Q: The target is an archaeal death-on-curing family toxin from a type II toxin-antitoxin system.

Target sequence: MTGIKRDVISKHAIIKINKSIGESGVFRDEGILDYVLYNVMRSRGVNRKSAILMVGIAKNHPFVDGNKRTAYESTKVFLSLHGKKLKVKNERTKLDALFRIANGTYNINDVTIWIANHTK

Starting nanobody: EVQLVESGGGLVQAGGFLRLSCELRGSTFGTGFDAWFRQAPGKEREFVAGMGRSTYYAEFVKGRFTISRDNAKSTVYLQMSSLKPEDTAIYFCARLVEPDDEEELYADVYWGRGTQVTVSS

Here is the predicted structure of the unmutated complex.
């Protein structure tokens, strides 16, 4: 396996997303995001990569603020880069998932299934 | 054209050591994450060690391997010691590179061709 593989969202894009939702783009701990992106890189499958990204940001808080919203929006962008549309019918369903991720009730496998159930 | 070229693999006795090198050619050796992965026959590729702002090691490493960088030589190293037969695998380096263009949504992941490490008992 050699060459370029375009299946990891850039750190610049995630910072821009944090800013676009009204936050500062400032890291609480940049190393957390570095580790999240390593885990995305080493995993296989768009839904699993998306789950790693979403859980990693929402639960571990790389930014000073806006981590849940950044996690969701970054995951939407990542899925769209792979031709998939994350489509959640209402705000309550989204917030419930993000809350369960942040408090540890949903693990990576749970979120992978959740993403699969909410994408086309 | 960006290339990662691994070297330093070979046959070694258990308890021995090797230093793997991964040279980046055809691009600026800048910010990014460097990692070593390995793949034994019939197994999935697994993470060994990574380096960005911090260093990260798989649990099976247990202090036996050290990742390092020489920016002047555009080279990443994996110093391996206390080698065991179960370390036998093809070792690949990889680099996750942030794009120069801040509008680019992808980070590029470059993979090398691999270098064989064989540890005899």
């Amino acid at each position: 396996m050699t060459g370029i593989k375009r299946d990891v969202i850039s750190k610049h894009a995630i910072i821009k997303i944090n800013k676009s939702i009204g936050e500062s783009g400032v890291f609480r701990d940049e190393g957390i995001l570095d580790y999240v992106l390593y885990n995305v890189m080493r995993s296989r499958g768009v839904n699993r990569k998306s789950a790693i990204l979403m859980v990693g940001i929402a639960k571990n808080h790389p930014f000073v603020d806006g981590n849940k919203r950044t996690a969701y929006e970054s995951t939407k962008v990542f899925l769209s880069l792979h031709g998939k549309k994350l489509k959640v019918k209402n705000e309550r369903t989204k917030l419930d998932a993000l809350f369960r991720i942040a408090n540890g009730t949903y693990n990576i496998n749970d979120v992978t299934i959740w993403i699969a159930n909410h994408t086309k | 054209e960006v290339q990662l070229v691994e070297s330093g693999g070979g046959l070694v006795q258990a308890g021995g050591f090797l230093r793997l090198s991964c040279e980046l050619r055809g691009s600026t050796f800048g910010t990014g994450f460097d990692a070593w992965f390995r793949q034994a026959p019939g197994k999935e590729r697994e993470f060994v060690a990574g380096m960005g702002r911090s260093t990260y090691y798989a649990e099976f490493v247990k202090g036996r391997f050290t990742i390092s960088r020489d920016n002047a030589k555009s080279t990443v190293y994996l110093q391996m010691s206390s080698l065991k037969p179960e370390d036998t695998a093809i070792y690949f380096c990889a680099r996750l590179v942030e794009p120069d263009d801040e509008e680019e949504l992808y980070a590029d992941v470059y993979w090398g061709r691999g270098t064989q490490v064989t540890v005899s008992s």

How does this binder sit?

A: Its CDR3 loop pairs backbone to backbone with target K5, V8 and S10, while CDR1, CDR2 and framework residues meet the target's helical stretch from E30 to R42. Numbering is sequential along each chain, not an antibody scheme. All structures and binding outcomes here are computed predictions, not measurements.

Q: The first step swaps in R53W and A107Y. Binder R53 forms a salt bridge with target E30, and A107 pairs with target V8 beside S10. What happens?

A: The pair is predicted to diminish binding, and no reliable pose emerges. Losing the bridge or crowding the paired backbones could be responsible.

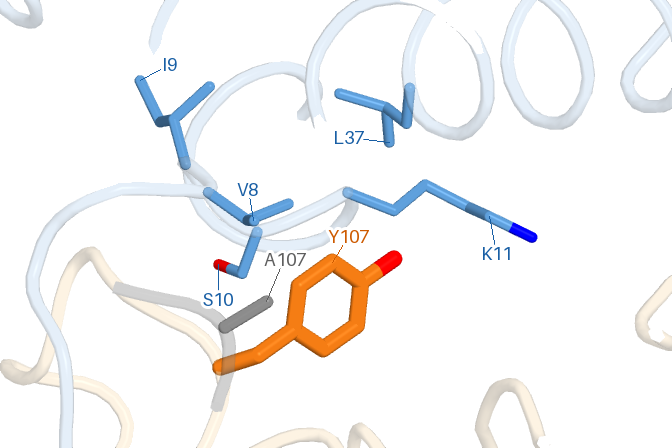
A107Y near target V8, I9 and S10, with the old side chain gray, the new one orange and target residues blue. Each close-up shows one of several predicted models, with close polar atoms joined by dashes; the text follows the consensus of the predictions, so the two can differ.

Q: What about F33D with A107G? Binder F33 rests against target Y38, and A107 against target S10.

A: These swaps are predicted to diminish binding, leaving the pose uncertain. Aspartate may be a poor partner for an aromatic ring, and glycine may loosen the loop.

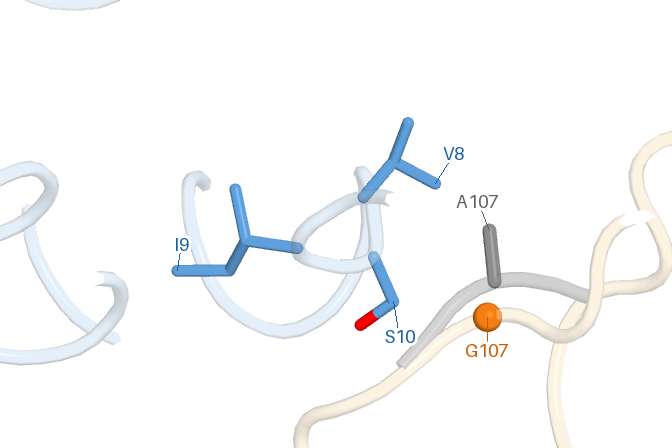
A107G beside target V8, I9 and S10.

Q: And D108A alone? That aspartate touches target I4 and forms a salt bridge with R6.

A: Predicted binding is essentially unchanged, so the start remains the incumbent, the best design so far. Alanine only grazes target I4. Binder L105 gains a hydrogen bond to target S10, while binder E102 leaves target H12. The bridge seems dispensable in this setting.

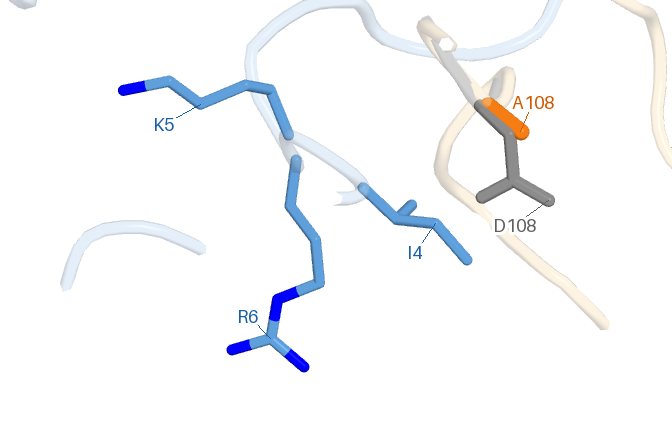
D108A beside target I4, K5 and R6.

Q: Next come E98L, E102Y, D108G and V109E. E98 hydrogen-bonds to the target backbone at K11 and H12, E102 touches target H12, D108 bridges to target R6, and V109 lies against target V8 and M41.

A: Together they are predicted to diminish binding. No dependable pose results, but leucine cannot make glutamate's side-chain hydrogen bonds, and a charge at 109 probably suits its greasy neighbors poorly.

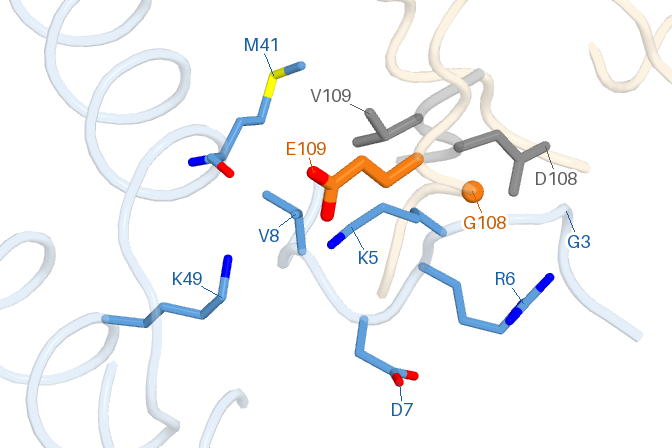
V109E and D108G with target K5, R6, V8 and M41.

Q: What does R53S do alone? The arginine pairs with target E30 but also sits near the positive K11.

A: It is predicted to diminish binding. Serine's contacts cannot be assigned with confidence, though the result suggests that the arginine's attraction outweighs the nearby repulsion.

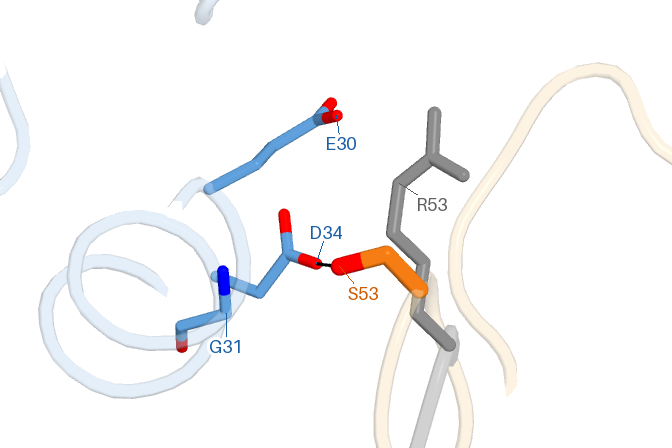
R53S near target E30, G31 and D34.

Q: How about L96F and E98Y? L96 touches target V8, while E98 lies along target S10 to H12.

A: This step is predicted to diminish binding, with no trustworthy placement. The rings may be too bulky, or the glutamate's hydrogen bonds may be missed.

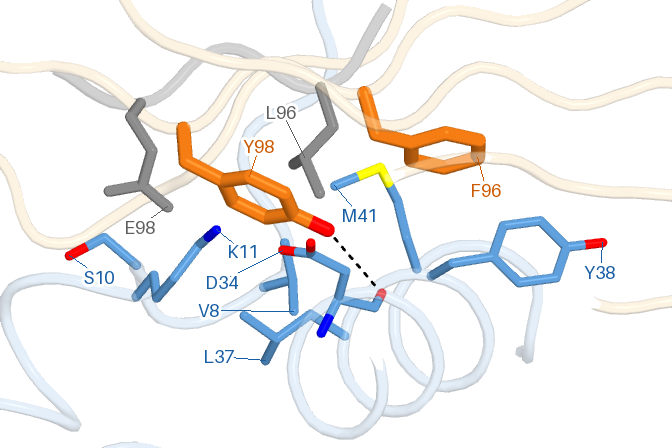
E98Y and L96F among target V8, S10, K11 and Y38.

Q: Then Y106L? The tyrosine lies against target R6 and L81 and hydrogen-bonds to the latter's backbone.

A: This swap is predicted to boost binding and joins the incumbent. Leucine keeps both packing partners without the hydrogen bond. Binder L105 gains contact with target A13 and a hydrogen bond to S10, although binder E103 loses its bridge to target K16 and binder E104 its bond to target S10. A smaller hydrophobic residue may let the loop settle better.

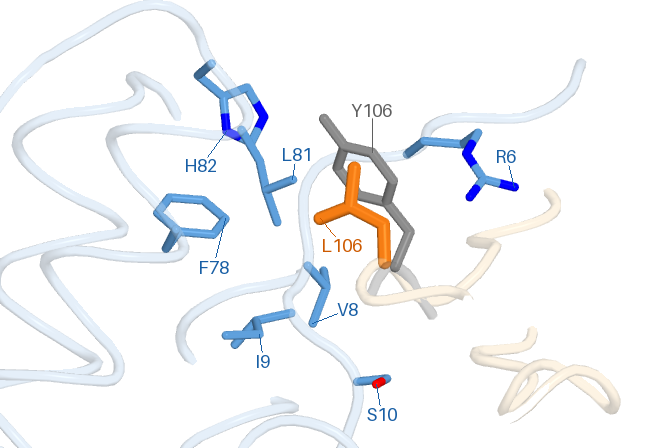
Y106L among target R6, I9, F78 and L81.

Q: Now take P99Y, L105R, D108I and Y110F. P99 touches target S10, L105 meets target S10, A13 and L81, and D108 and Y110 touch target I4, with D108 also bridging to R6.

A: The combination is predicted to diminish binding sharply, and the pose is unresolved. Arginine in the leucine's hydrophobic seat is a plausible cause, but no swap is isolated.

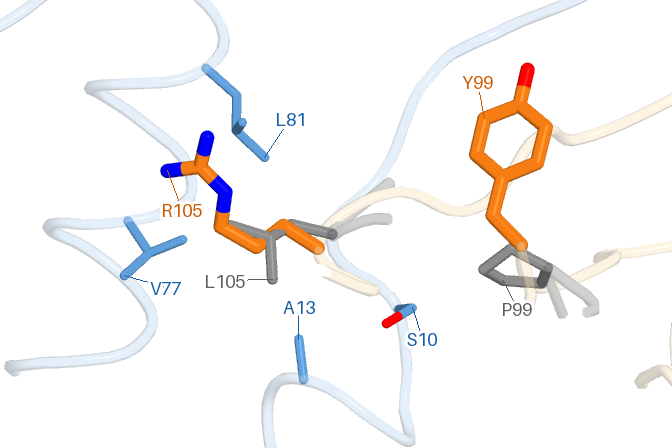
L105R and P99Y near target S10, A13, V77 and L81.

Q: What of G52R, Y56L, D100E and E104N? G52 and D100 have no lasting target contact, Y56 rests on target Y35, and E104 forms a salt bridge with target R6.

A: These are predicted to boost binding, and all four carry forward. L56 reaches both target Y35 and Y38. R52 sits near the like-charged target K11, E100 stays unengaged, and N104 only brushes target R6. The framework shifts too: F37 gains target Y38, F47 trades target R42 for Y35, and R45 hydrogen-bonds to target R42. Better packing around the tyrosines may outweigh the lost salt bridging, though the credit cannot be divided.

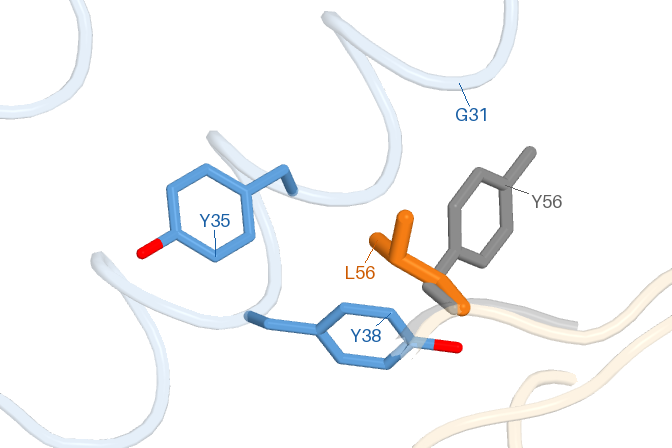
Y56L near target G31, Y35 and Y38, with the old binder laid onto the new pose.

Q: Next are R52K, L56F, L96I and L106F. R52 is near target K11, L56 on those tyrosines, L96 on target V8 and M41, and L106 now among target R6, I9, F78, L81 and H82.

A: They are predicted to diminish binding greatly, without a credible pose. Each swap keeps its chemical class, so shape may matter at one or more of these sites.

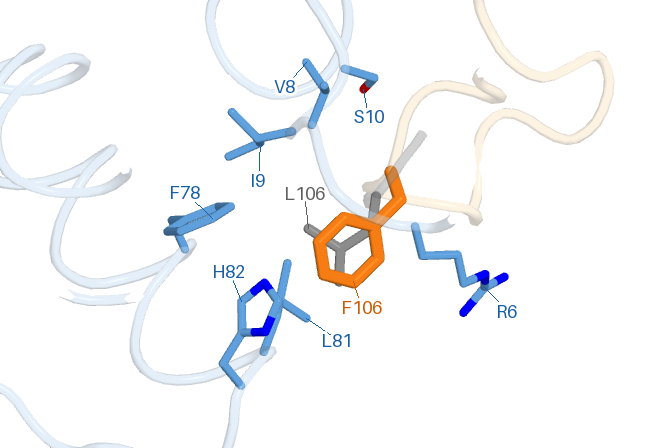
L106F among target R6, I9, F78, L81 and H82.

Q: And D108S? In this incumbent, the aspartate bridges to target K5 and hydrogen-bonds to the backbone of R6.

A: That lone swap is predicted to diminish binding steeply. Serine merely skims target I4, K5 and R6, while binder F33 loses target K11 and binder M51 its bond to target Y38. Since alanine was tolerated earlier, the aspartate's value may depend on the surrounding design, or serine may carry its own cost.

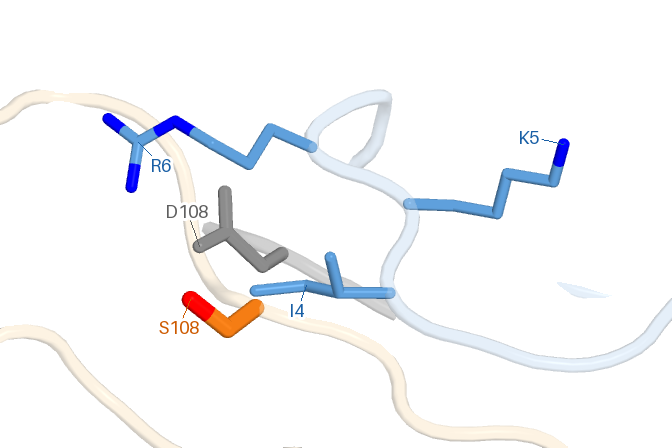
D108S beside target I4, K5 and R6.

Q: How do G50R and L105W fare? G50 scarcely reaches target Y38, and the L105 side chain sits against target A13 and L81.

A: They are predicted to diminish binding substantially. Yet R50 lies against target Y38, and W105 keeps its bonds to target S10 while meeting A13, K16, I17 and V77. Some packing disappears, including that of position 105 with target L81 and binder A35 with target Y38, but the contacts do not clearly explain so large a drop.

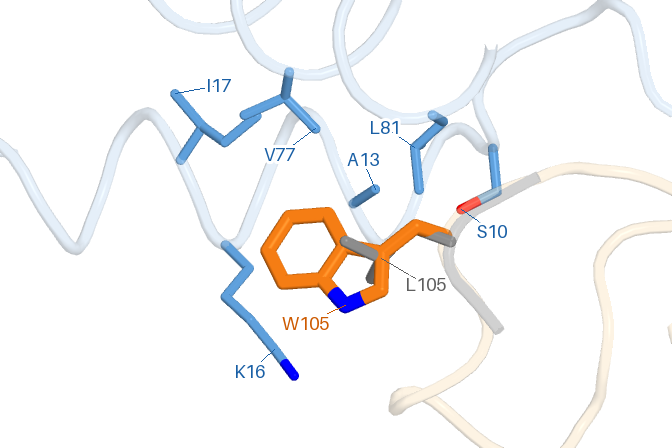
L105W among target A13, K16, I17, V77 and L81.

Q: What about T31S and D34I in CDR1? Binder T31 has no stable contact, and binder D34 just grazes target Y38.

A: This pair is predicted to boost binding and enters the incumbent. Neither new residue touches more than its predecessor. Elsewhere, binder R52 gains a salt bridge to target E30, and the backbone hydrogen bond to target Y38 passes from binder M51 to F33, while binder F47 leaves that ring. The benefit appears indirect, perhaps through loop shape.

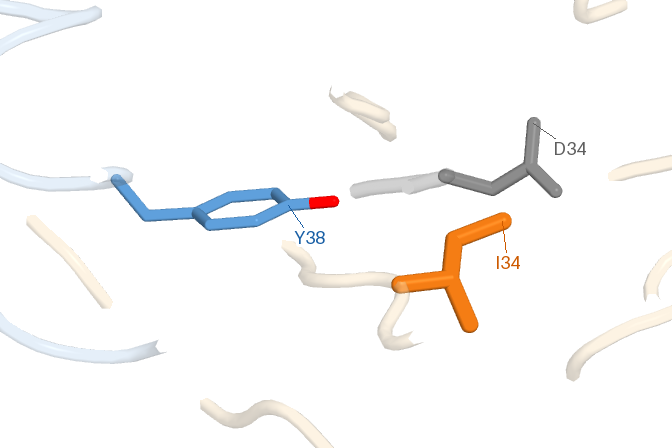
Binder swap D34I beside target Y38.

Q: Consider A35D, P99N, A107Q and Y110F. A35 touches target Y38, P99 and A107 touch target S10, and Y110 meets target I4.

A: The set is predicted to diminish binding markedly, and its placement is unclear. A charge against the target tyrosine or extra bulk along the paired backbones could contribute.

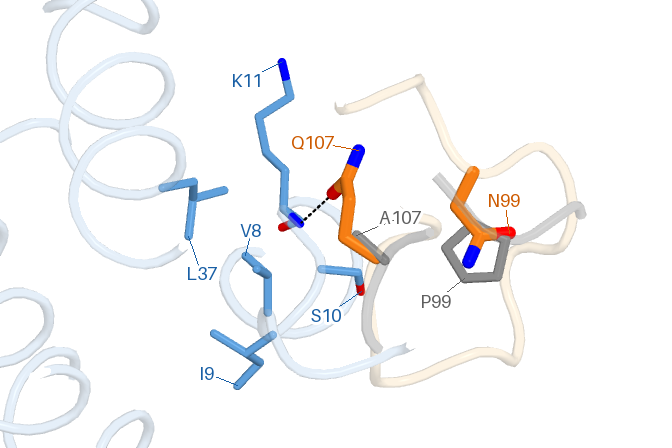
A107Q and P99N near target V8, S10 and K11.

Q: And F33A, L56M, L105K and A107P? F33 lies against target D34 and Y38, L56 against target Y35, and L105 and A107 pair with the target backbone at S10 and V8.

A: This step is predicted to diminish binding severely, with no firm pose. Proline lacks the amide hydrogen used in backbone pairing, alanine removes a ring, and lysine brings charge to a hydrophobic spot. Any of these might hurt.

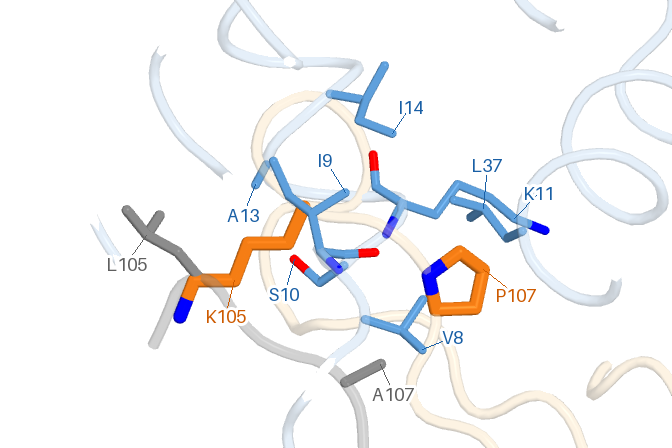
L105K and A107P near target V8, S10 and A13, with the variant laid onto the earlier design's pose.

Q: Which design comes out best overall?

A: The incumbent carrying T31S, D34I, G52R, Y56L, D100E, E104N and Y106L. It is predicted to bind far better than the start, with a confidently modelled interface.

Final sequence: EVQLVESGGGLVQAGGFLRLSCELRGSTFGSGFIAWFRQAPGKEREFVAGMRRSTLYAEFVKGRFTISRDNAKSTVYLQMSSLKPEDTAIYFCARLVEPEDEENLLADVYWGRGTQVTVSS

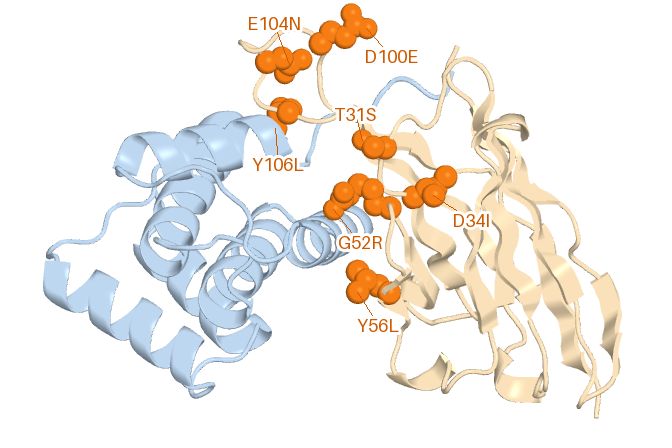
The whole final complex, with the target pale blue, the binder pale orange and side chains that differ from the start as orange spheres.

Q: So what does this target want from a binder?

A: The predictions favor a CDR3 whose L105, A107 and V109 pair with the target backbone at S10, V8 and K5. They favor aliphatic side chains at binder 96, 105, 106 and 109, alanine at 107, glutamate at 98 for the backbone of target K11 and H12, and aspartate at 108 near target K5 and R6.

Along the helix, they favor hydrophobic cover for target Y35 and Y38 from binder F33, A35, F37, F47 and L56, with arginines at binder 52 and 53 near the acidic target E30 and D34.

They disfavor extra bulk or proline in the paired stretch, new charges on hydrophobic contacts, and serine at 53 or 108. Only binder positions 53, 106 and 108 were changed alone, so the other preferences are more tentative.